# Reshaping a nanobody's interface with a LuxR-type domain

The target is an HTH LuxR-type domain-containing protein from an unclassified member of the Bacteroidota, and the sequence used here may be just one domain of it. The site of interest consists of two helical stretches and the loops beside them. The binder is a nanobody of 126 residues.

Target sequence: MIGKHVAEIVNLNIMSHESKPLLTQSEIIVLNLLSQGFKRSVVASKMGNSINAVNFHCKNIFRKLETDNLVTALEKARQQKIL

Starting nanobody: QVQLVESGGGLVQAGDSLRLSCAASGRIDSTQTMAWFRQAPGKEREFVAAIIWLIDRTYYADSVRGRFTISKDNAKNTVNLRMNSLKSEDTAIYYCAAGKPKGYRGRLRESEVAYWGQGTQVTVSS

The two are predicted to dock like this:
Amino acid sequence: MIGKHVAEIVNLNIMSHESKPLLTQSEIIVLNLLSQGFKRSVVASKMGNSINAVNFHCKNIFRKLETDNLVTALEKARQQKIL
Amino acid sequence: QVQLVESGGGLVQAGDSLRLSCAASGRIDSTQTMAWFRQAPGKEREFVAAIIWLIDRTYYADSVRGRFTISKDNAKNTVNLRMNSLKSEDTAIYYCAAGKPKGYRGRLRESEVAYWGQGTQVTVSS
């Protein structure tokens, strides 16, 4: 019994660790700030990043969500409970 | 370089509320996740709640969801944990933590913690 509970806790932790999250934390932050209506330059300032870094995150977000624009990306993110 | 100091612990009765506070000194990366962990006697330390500082996104362990609320105060550079409907099972040392998780789940794992506080005791009597 005890070993089963520990294994389930370890398995949950392993699954969370070994699960390849669709978006990284930086990508989640970018997407969340964009969903609030902030322009990419403001997102960059808030994160302490360059605008090039934010643009790179957006390209990755769109690729990972299989979209080509922010509106569709936000819709998919809401459907998948990412937002 | 960052110090986390918890306060607000104490002895309370089941059903009571308590508010923990964690003051951060030094520079905190605004993209960090701040979190509370707890460790009950004889048990491993477990995740309680987290907040991504920049976007106020919160996450909770199932055992505390609906009873505990994590929040931040930018002006005081603090993260708070309001604990309502306390149970004896909530008895533990509560630790403030800061780090960056790998993915969108937002939950902070111990291996991802860069800074720990020293802990504050919460004791819930029947």
């Amino acid at each position: 019994m005890i070993g089963k509970h520990v294994a389930e806790i370890v398995n949950l932790n392993i699954m969370s660790h070994e699960s390849k999250p669709l978006l990284t934390q930086s990508e989640i932050i970018v997407l969340n700030l964009l969903s609030q209506g902030f322009k990419r330059s403001v997102v960059a300032s808030k994160m302490g990043n360059s605008i090039n870094a934010v643009n790179f995150h957006c390209k990755n977000i769109f690729r990972k969500l299989e979209t080509d624009n922010l509106v569709t990306a936000l819709e998919k993110a809401r459907q998948q409970k990412i937002l | 370089q960052v110090q986390l100091v918890e306060s607000g612990g104490g002895l309370v009765q089941a059903g009571d509320s308590l508010r923990l506070s964690c003051a951060a000194s030094g520079r905190i990366d605004s993209t960090q996740t701040m979190a509370w962990f707890r460790q009950a006697p004889g048990k491993e330390r477990e995740f309680v709640a987290a907040i991504i500082w920049l976007i106020d996104r919160t996450y909770y362990a199932d055992s505390v969801r609906g009873r505990f609320t994590i929040s931040k105060d930018n002006a005081k550079n603090t993260v708070n944990l309001r604990m309502n409907s306390l149970k004896s099972e909530d008895t533990a040392i509560y630790y403030c933590a800061a780090g960056k998780p790998k993915g969108y789940r937002g939950r902070l794992r111990e291996s991802e913690v860069a800074y720990w506080g020293q802990g504050t005791q919460v004791t819930v009597s029947s």

Residues are numbered sequentially along each chain, without an antibody numbering scheme. At the start, the nanobody's binding loops, CDR1, CDR2 and CDR3, all meet at target Gln25. CDR1 and CDR2 also reach target Ile29, Lys46 and Met47.

All structures and binding effects here come from building and evaluating computer models, and none is measured. Each mutant is made from, and compared with, the working design, meaning the best one so far.

## Tyr104 to Gln

Binder Tyr104, in CDR3, rests against target Pro21. Does a glutamine here enhance binding? No, predicted binding is essentially unaltered. Gln104 lies against target Leu22 instead, so one loop contact seems to substitute for another. The tyrosine stays.

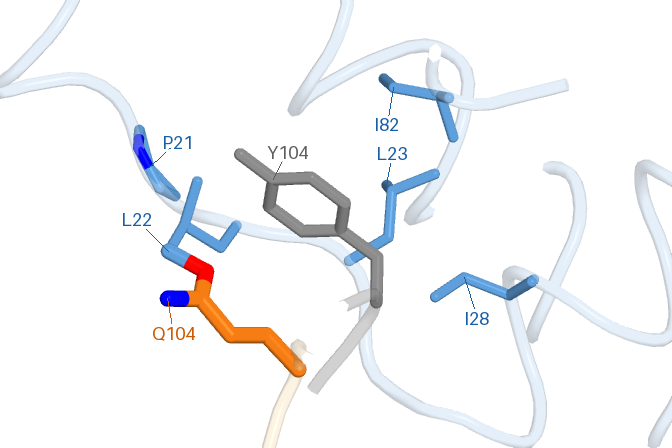
Tyr104 to Gln, with the old side chain in gray, the new one in orange, and target residues including Pro21 and Leu22 in blue. Each close-up shows one of several predicted models, with close polar atoms joined by dashes; a bond that most other predictions lack is treated as absent in the text.

## Leu54 to Tyr

Binder Leu54, in CDR2, nestles against target Leu33, Lys46 and Met47. True or false: with tyrosine here, the nanobody no longer binds as well as the working design? True, it is predicted to bind far less well. The mutant has no reliable placement on the target, so its contacts cannot be read. A bulky, rigid ring may not fit where leucine does.

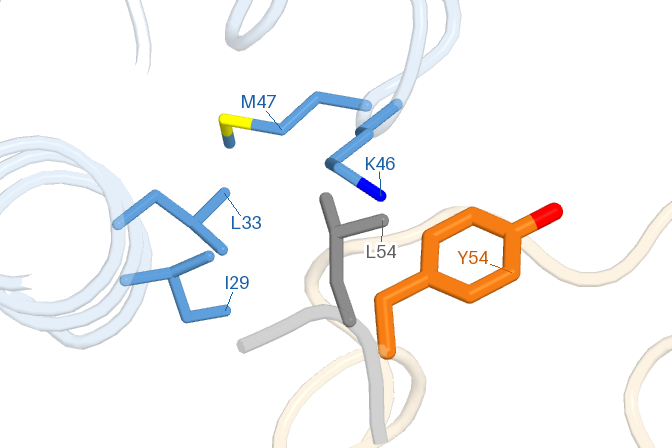
Leu54 to Tyr, shown with target Ile29, Leu33, Lys46 and Met47.

## Tyr104 to Glu

This replacement puts a negative charge where binder Tyr104 meets target Pro21. What's the verdict? Neutral, with modelled binding about the same. Like glutamine, glutamate settles against target Leu22, which suggests that the aromatic ring is dispensable in the starting design. The replacement is not kept.

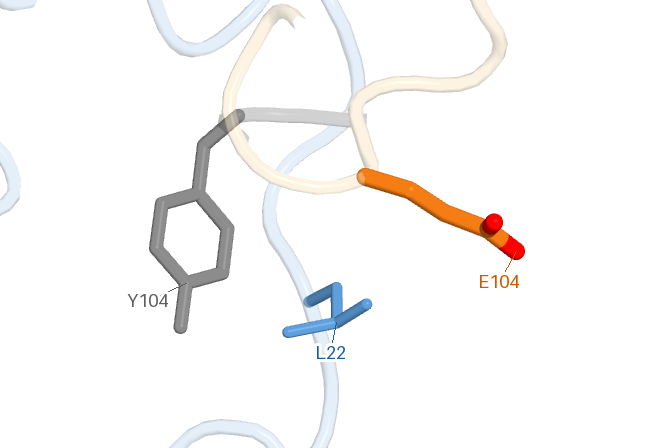
Tyr104 to Glu near target Leu22, with the old binder laid onto the new pose.

## Arg109 to Leu

Binder Arg109, in CDR3, has no lasting contact with the target. What's the predicted effect of leucine here? Neutral. Leu109 forms no lasting contact either, which probably explains the result, although binder Arg57 now touches target Leu83. The working design is unchanged.

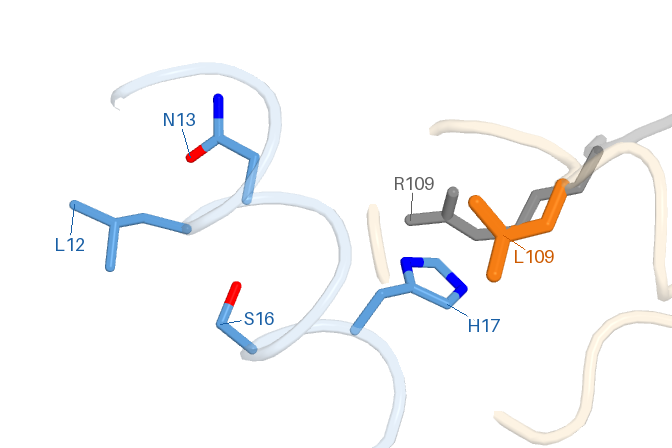
Arg109 to Leu, shown with target Leu12, Asn13, Ser16 and His17.

## Leu54 to Asp

Aspartate takes the place of the binder leucine that lies against target Leu33, Lys46 and Met47. Does this mutant enhance binding? No, it sharply reduces predicted binding, and no dependable bound arrangement emerges. Pairing an acid with Lys46 might look attractive, but much of a lysine is hydrocarbon. Together with its leucine and methionine neighbours, it probably offers a greasy surface that suits a short, charged side chain poorly.

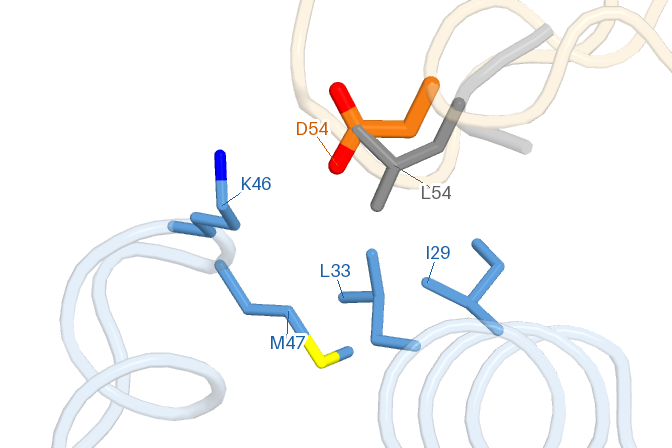
Leu54 to Asp, shown with target Ile29, Leu33, Lys46 and Met47.

## Ser111 to Thr

Binder Ser111, in CDR3, does not consistently touch the target. True or false: with threonine here, binding falls short of the working design's? False, it is computed to be about as good. Thr111 also lacks a steady partner. Elsewhere, binder Leu54 reaches target Ile29 and binder Arg109 forms a salt bridge with target Glu18, yet these additions bring no clear benefit. The serine remains.

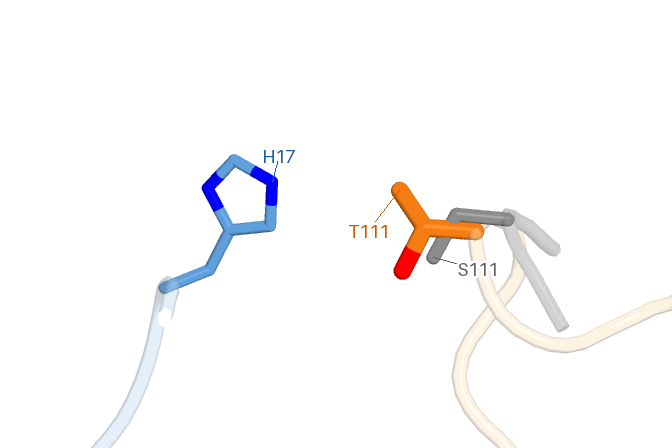
Ser111 to Thr, shown with target His17.

## Ile55 to Thr

Binder Ile55, in CDR2, sits on a helical patch made of target Ile29, Asn32 and Leu33. What's the verdict on threonine? Unfavourable, with much weaker predicted binding and no trustworthy model of the complex. Threonine branches like isoleucine but is shorter and carries a hydroxyl, so the likely problem is the loss of nonpolar cover over this patch.

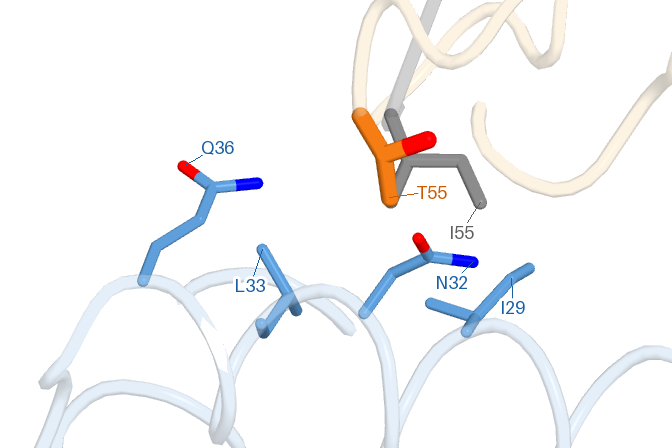
Ile55 to Thr, shown with target Ile29, Asn32, Leu33 and Gln36.

## Thr31 to Glu

Binder Thr31, in CDR1, makes a backbone hydrogen bond to target Gln25 and leans on target Ile29 and Met47. What's the predicted effect of glutamate? Positive, and this mutant becomes the working design.

Glu31 keeps those contacts and adds a hydrogen bond to target Ser26. Next door, binder Ser30 shifts its hydrogen bond from the backbone of target Lys46 to that of Met47. The longer side chain plausibly helps because its carbon stem can still pack while its tip reaches a polar partner.

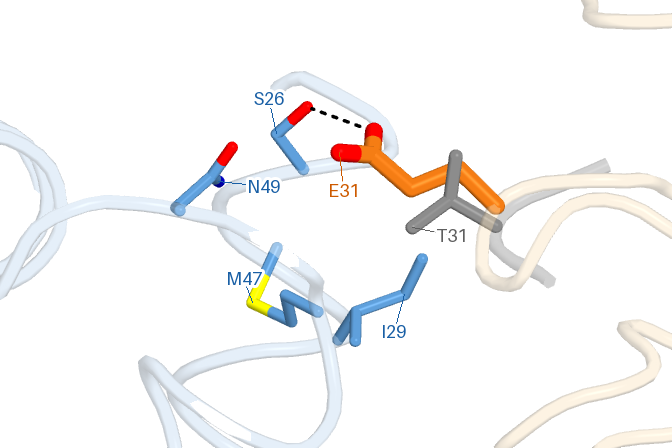
Thr31 to Glu, shown with target Ser26, Ile29, Met47 and Asn49.

## Arg57 to Met

Binder Arg57, in CDR2, hydrogen-bonds to the backbone of target Ile82. Does methionine here enhance binding? Yes, it enhances predicted binding, and Met57 joins Glu31 in the working design.

Met57 gives up the hydrogen bond and lies against target Ile28 and Asn32. Binder Glu31 now packs against target Ser26, and the backbones of binder Lys102 and target Gln25 form a hydrogen bond, while binder Ser30 loses its bond to target Met47. A flexible, nonpolar chain probably suits the surface around Ile28, though the adjustments in the other loops may contribute too.

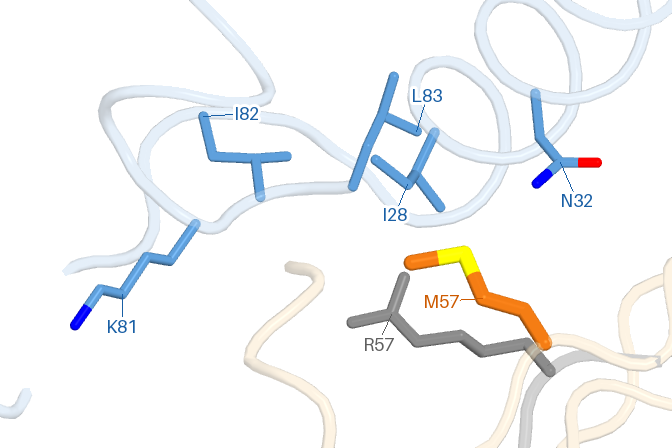
Arg57 to Met, shown with target Ile28, Asn32, Ile82 and Leu83.

## Arg105 to Tyr

Binder Arg105, in CDR3, rests on target Pro21. True or false: with tyrosine here, the nanobody no longer matches the working design? True, it is expected to bind less well.

Tyr105 contacts target Leu23 and Ile28, binder Tyr104 meets target Leu22, and binder Ser30 regains its bond to target Met47. However, the backbone hydrogen bonds from binder Lys102 to target Gln25 and from binder Tyr104 to target Leu23 disappear. That backbone pairing seems to be worth more than the new contacts.

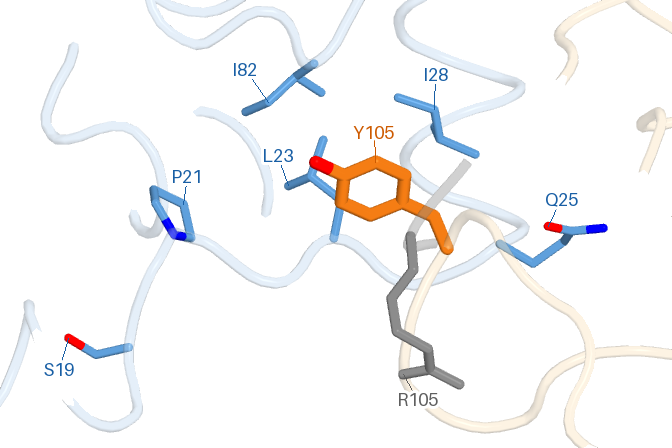
Arg105 to Tyr, shown with target Pro21, Leu23, Gln25 and Ile28.

## Ile55 to Arg

Arginine replaces the binder isoleucine that covers target Ile29, Asn32 and Leu33. What's the verdict? Unfavourable, with far weaker modelled binding. The nanobody sits differently on the target, and Arg55 only grazes Ile29 and Leu33. As with threonine, a polar group appears ill suited to this mostly nonpolar patch, and arginine is long and charged as well.

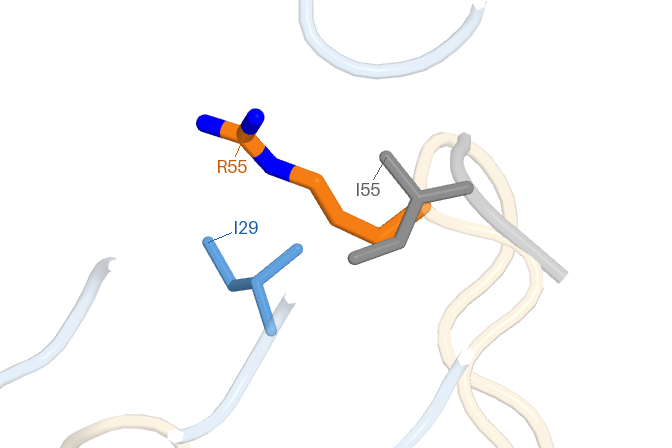
Ile55 to Arg near target Ile29, with the old binder laid onto the new pose.

## Arg109 to Leu, with Glu31 and Met57 present

In the current working design, binder Arg109 brushes target Glu18 and Ser19. What's the predicted effect of leucine now? Negative. Leu109 has no persistent contact with the target. Losing a weak attraction to Glu18 could matter, but such faint contacts are a thin explanation. The same replacement is neutral in the starting design, so an outcome can depend on the rest of the binder.

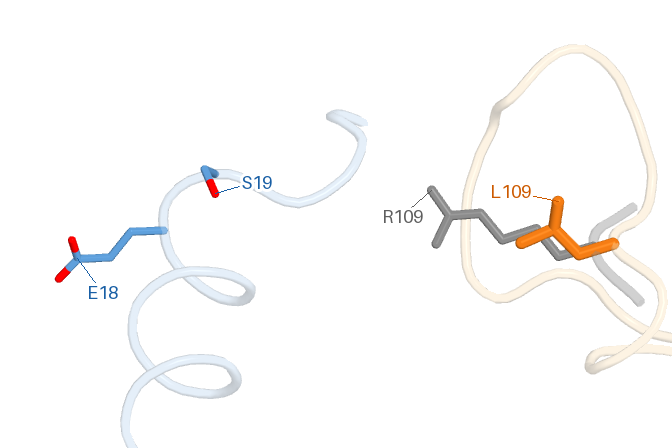
Arg109 to Leu, shown with target Glu18 and Ser19.

## Leu54 to Tyr, with Glu31 and Met57 present

Binder Leu54 now lies against target Lys46 and Met47. Does tyrosine enhance binding in this setting? No, it again greatly reduces predicted binding and leaves the nanobody's placement uncertain. With both a large ring and a small acid faring badly, this position seems to need leucine's size as well as its nonpolar character.

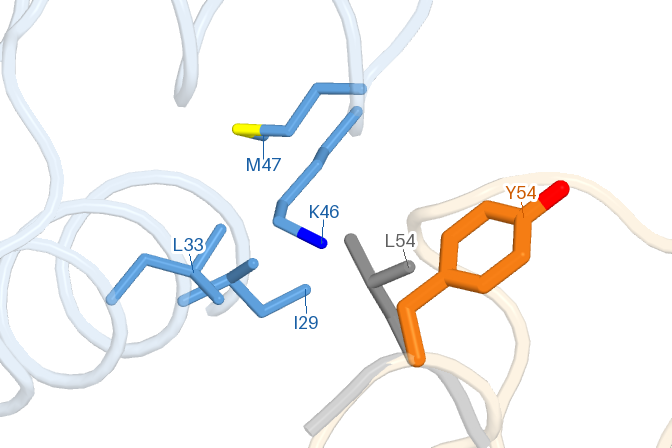
Leu54 to Tyr, shown with target Ile29, Leu33, Lys46 and Met47.

## Ile52 to Lys

Binder Ile52, in CDR2, presses against target Ile29. True or false: with lysine here, the nanobody no longer binds as well as the working design? True, predicted binding is far weaker, and the model settles on no convincing complex. Binder Glu31 and Ile55 also crowd around Ile29, so lysine probably brings a charge into a sheltered spot with little water to stabilise it.

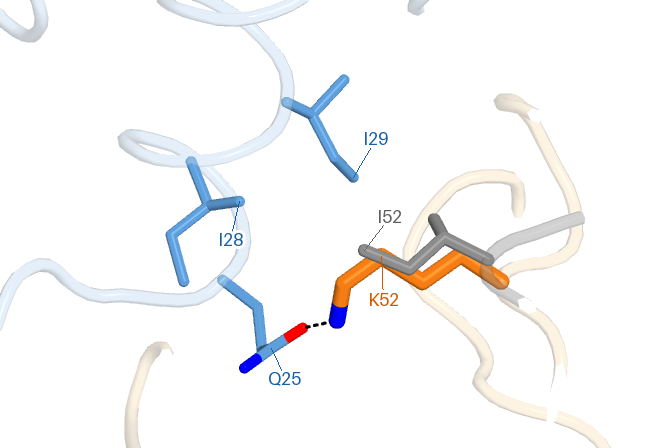
Ile52 to Lys, shown with target Gln25, Ile28 and Ile29.

## Gly103 to Leu

Binder Gly103, in CDR3, has no side chain and only skims target Pro21, Leu23, Thr24 and Gln25. What's the verdict on leucine? Favourable: predicted binding improves, and the replacement enters the working design. Leu103 packs against target Leu22 and Thr24, with no contacts lost elsewhere. It likely fills space along the target loop that glycine leaves empty, while sparing the backbone bonds on either side.

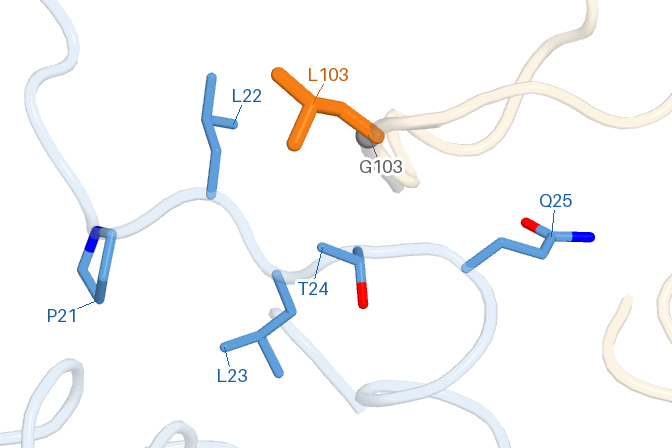
Gly103 to Leu, shown with the target stretch from Pro21 to Gln25.

## Arg105 to Tyr, with Leu103 present

Binder Arg105 now makes only glancing contact with target Leu22. What's the predicted effect of tyrosine here? Neutral. Tyr105 rests against Leu22, and this time no backbone bonds are lost, which may be why the earlier penalty is absent. The fuller contact brings no clear gain, so the arginine stays.

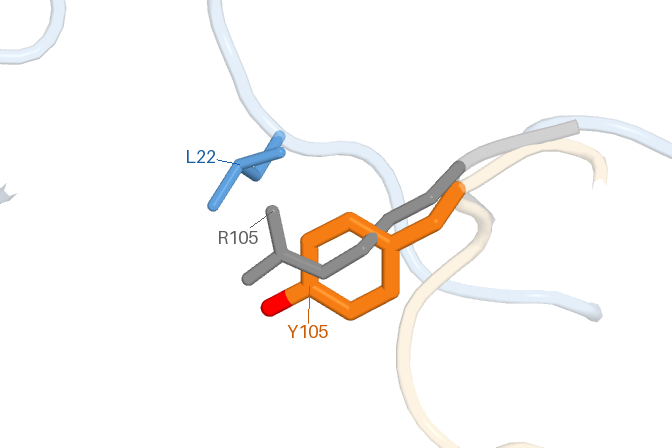
Arg105 to Tyr, shown with target Leu22.

## Ile55 to Pro

Binder Ile55 still covers target Ile29, Asn32 and Leu33. Does the proline mutant enhance binding? No, it reduces computed binding. Pro55 holds on to Ile29 and Asn32 but misses Leu33, and binder Met57 loses touch with target Leu83. The setback is milder than those with threonine and arginine, perhaps because proline stays nonpolar, although it has less reach than isoleucine and constrains the backbone.

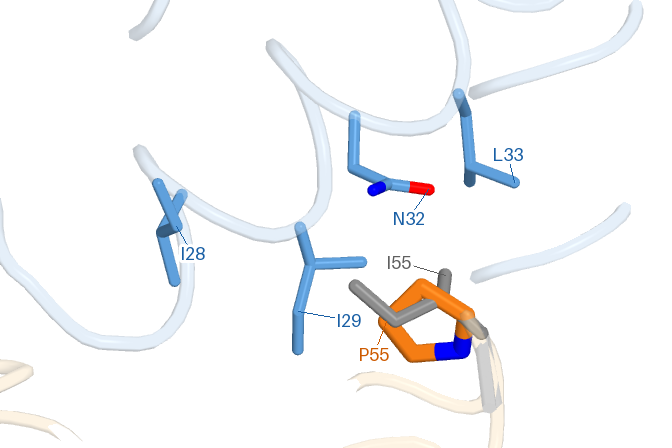
Ile55 to Pro, shown with target Ile28, Ile29, Asn32 and Leu33.

## Met57 to Phe

Binder Met57 now spans target Ile28 and Leu83. True or false: with phenylalanine here, binding falls short of the working design's? True, the mutant is predicted to bind less well.

Phe57 contacts target Ile82 and Leu83 but leaves Ile28. Binder Ile52 gains contact with target Gln25, while binder Glu31 stops packing against target Ser26. Of arginine, methionine and phenylalanine, only methionine packs against Ile28, which may explain its advantage.

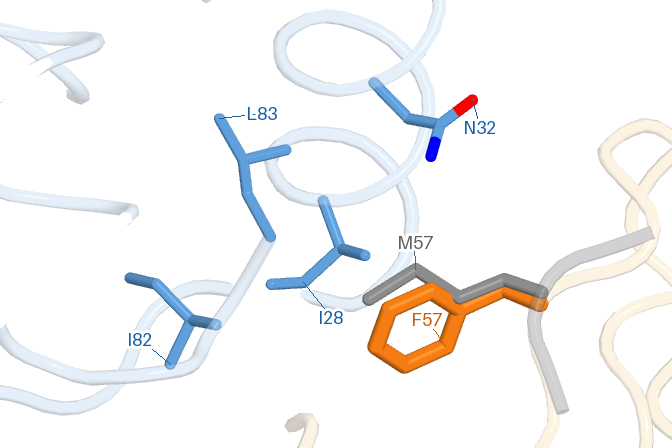
Met57 to Phe, shown with target Ile28, Asn32, Ile82 and Leu83.

## The resulting design

The best design overall carries Thr31 to Glu, Arg57 to Met and Gly103 to Leu, one replacement in each binding loop. It is predicted to bind far better than the starting nanobody, and its interface is modelled with confidence.

Final nanobody: QVQLVESGGGLVQAGDSLRLSCAASGRIDSEQTMAWFRQAPGKEREFVAAIIWLIDMTYYADSVRGRFTISKDNAKNTVNLRMNSLKSEDTAIYYCAAGKPKLYRGRLRESEVAYWGQGTQVTVSS

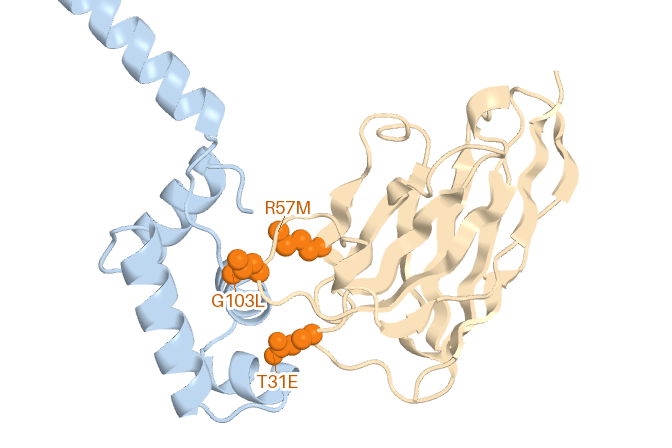
The whole final complex, with the target in pale blue, the binder in pale orange, and the side chains that differ from the start as orange spheres.

## What this target wants from a binder

The predictions favour an aliphatic core in CDR2: binder Ile52 on target Ile29, binder Leu54 on target Lys46 and Met47, and binder Ile55 across target Ile29, Asn32 and Leu33. Beside that core, they prefer a flexible, nonpolar methionine at binder position 57, reaching target Ile28 and Leu83.

They also favour a polar network around target Gln25, which hydrogen-bonds with binder Thr33 and the backbones of Glu31 and Lys102, and lies against binder Pro101. Glutamate at position 31 extends this network to target Ser26. In CDR3, the preferred arrangement sets Leu103 against target Leu22 and Thr24 and keeps the Tyr104 backbone bonded to target Leu23. The replacements tried at binder positions 104, 105, 109 and 111 offer no predicted gain.

The models argue against charges in the CDR2 core, a polar or shortened side chain at position 55, aromatic rings at 54 or 57, and new side-chain contacts that come at the cost of CDR3's backbone bonds to the target.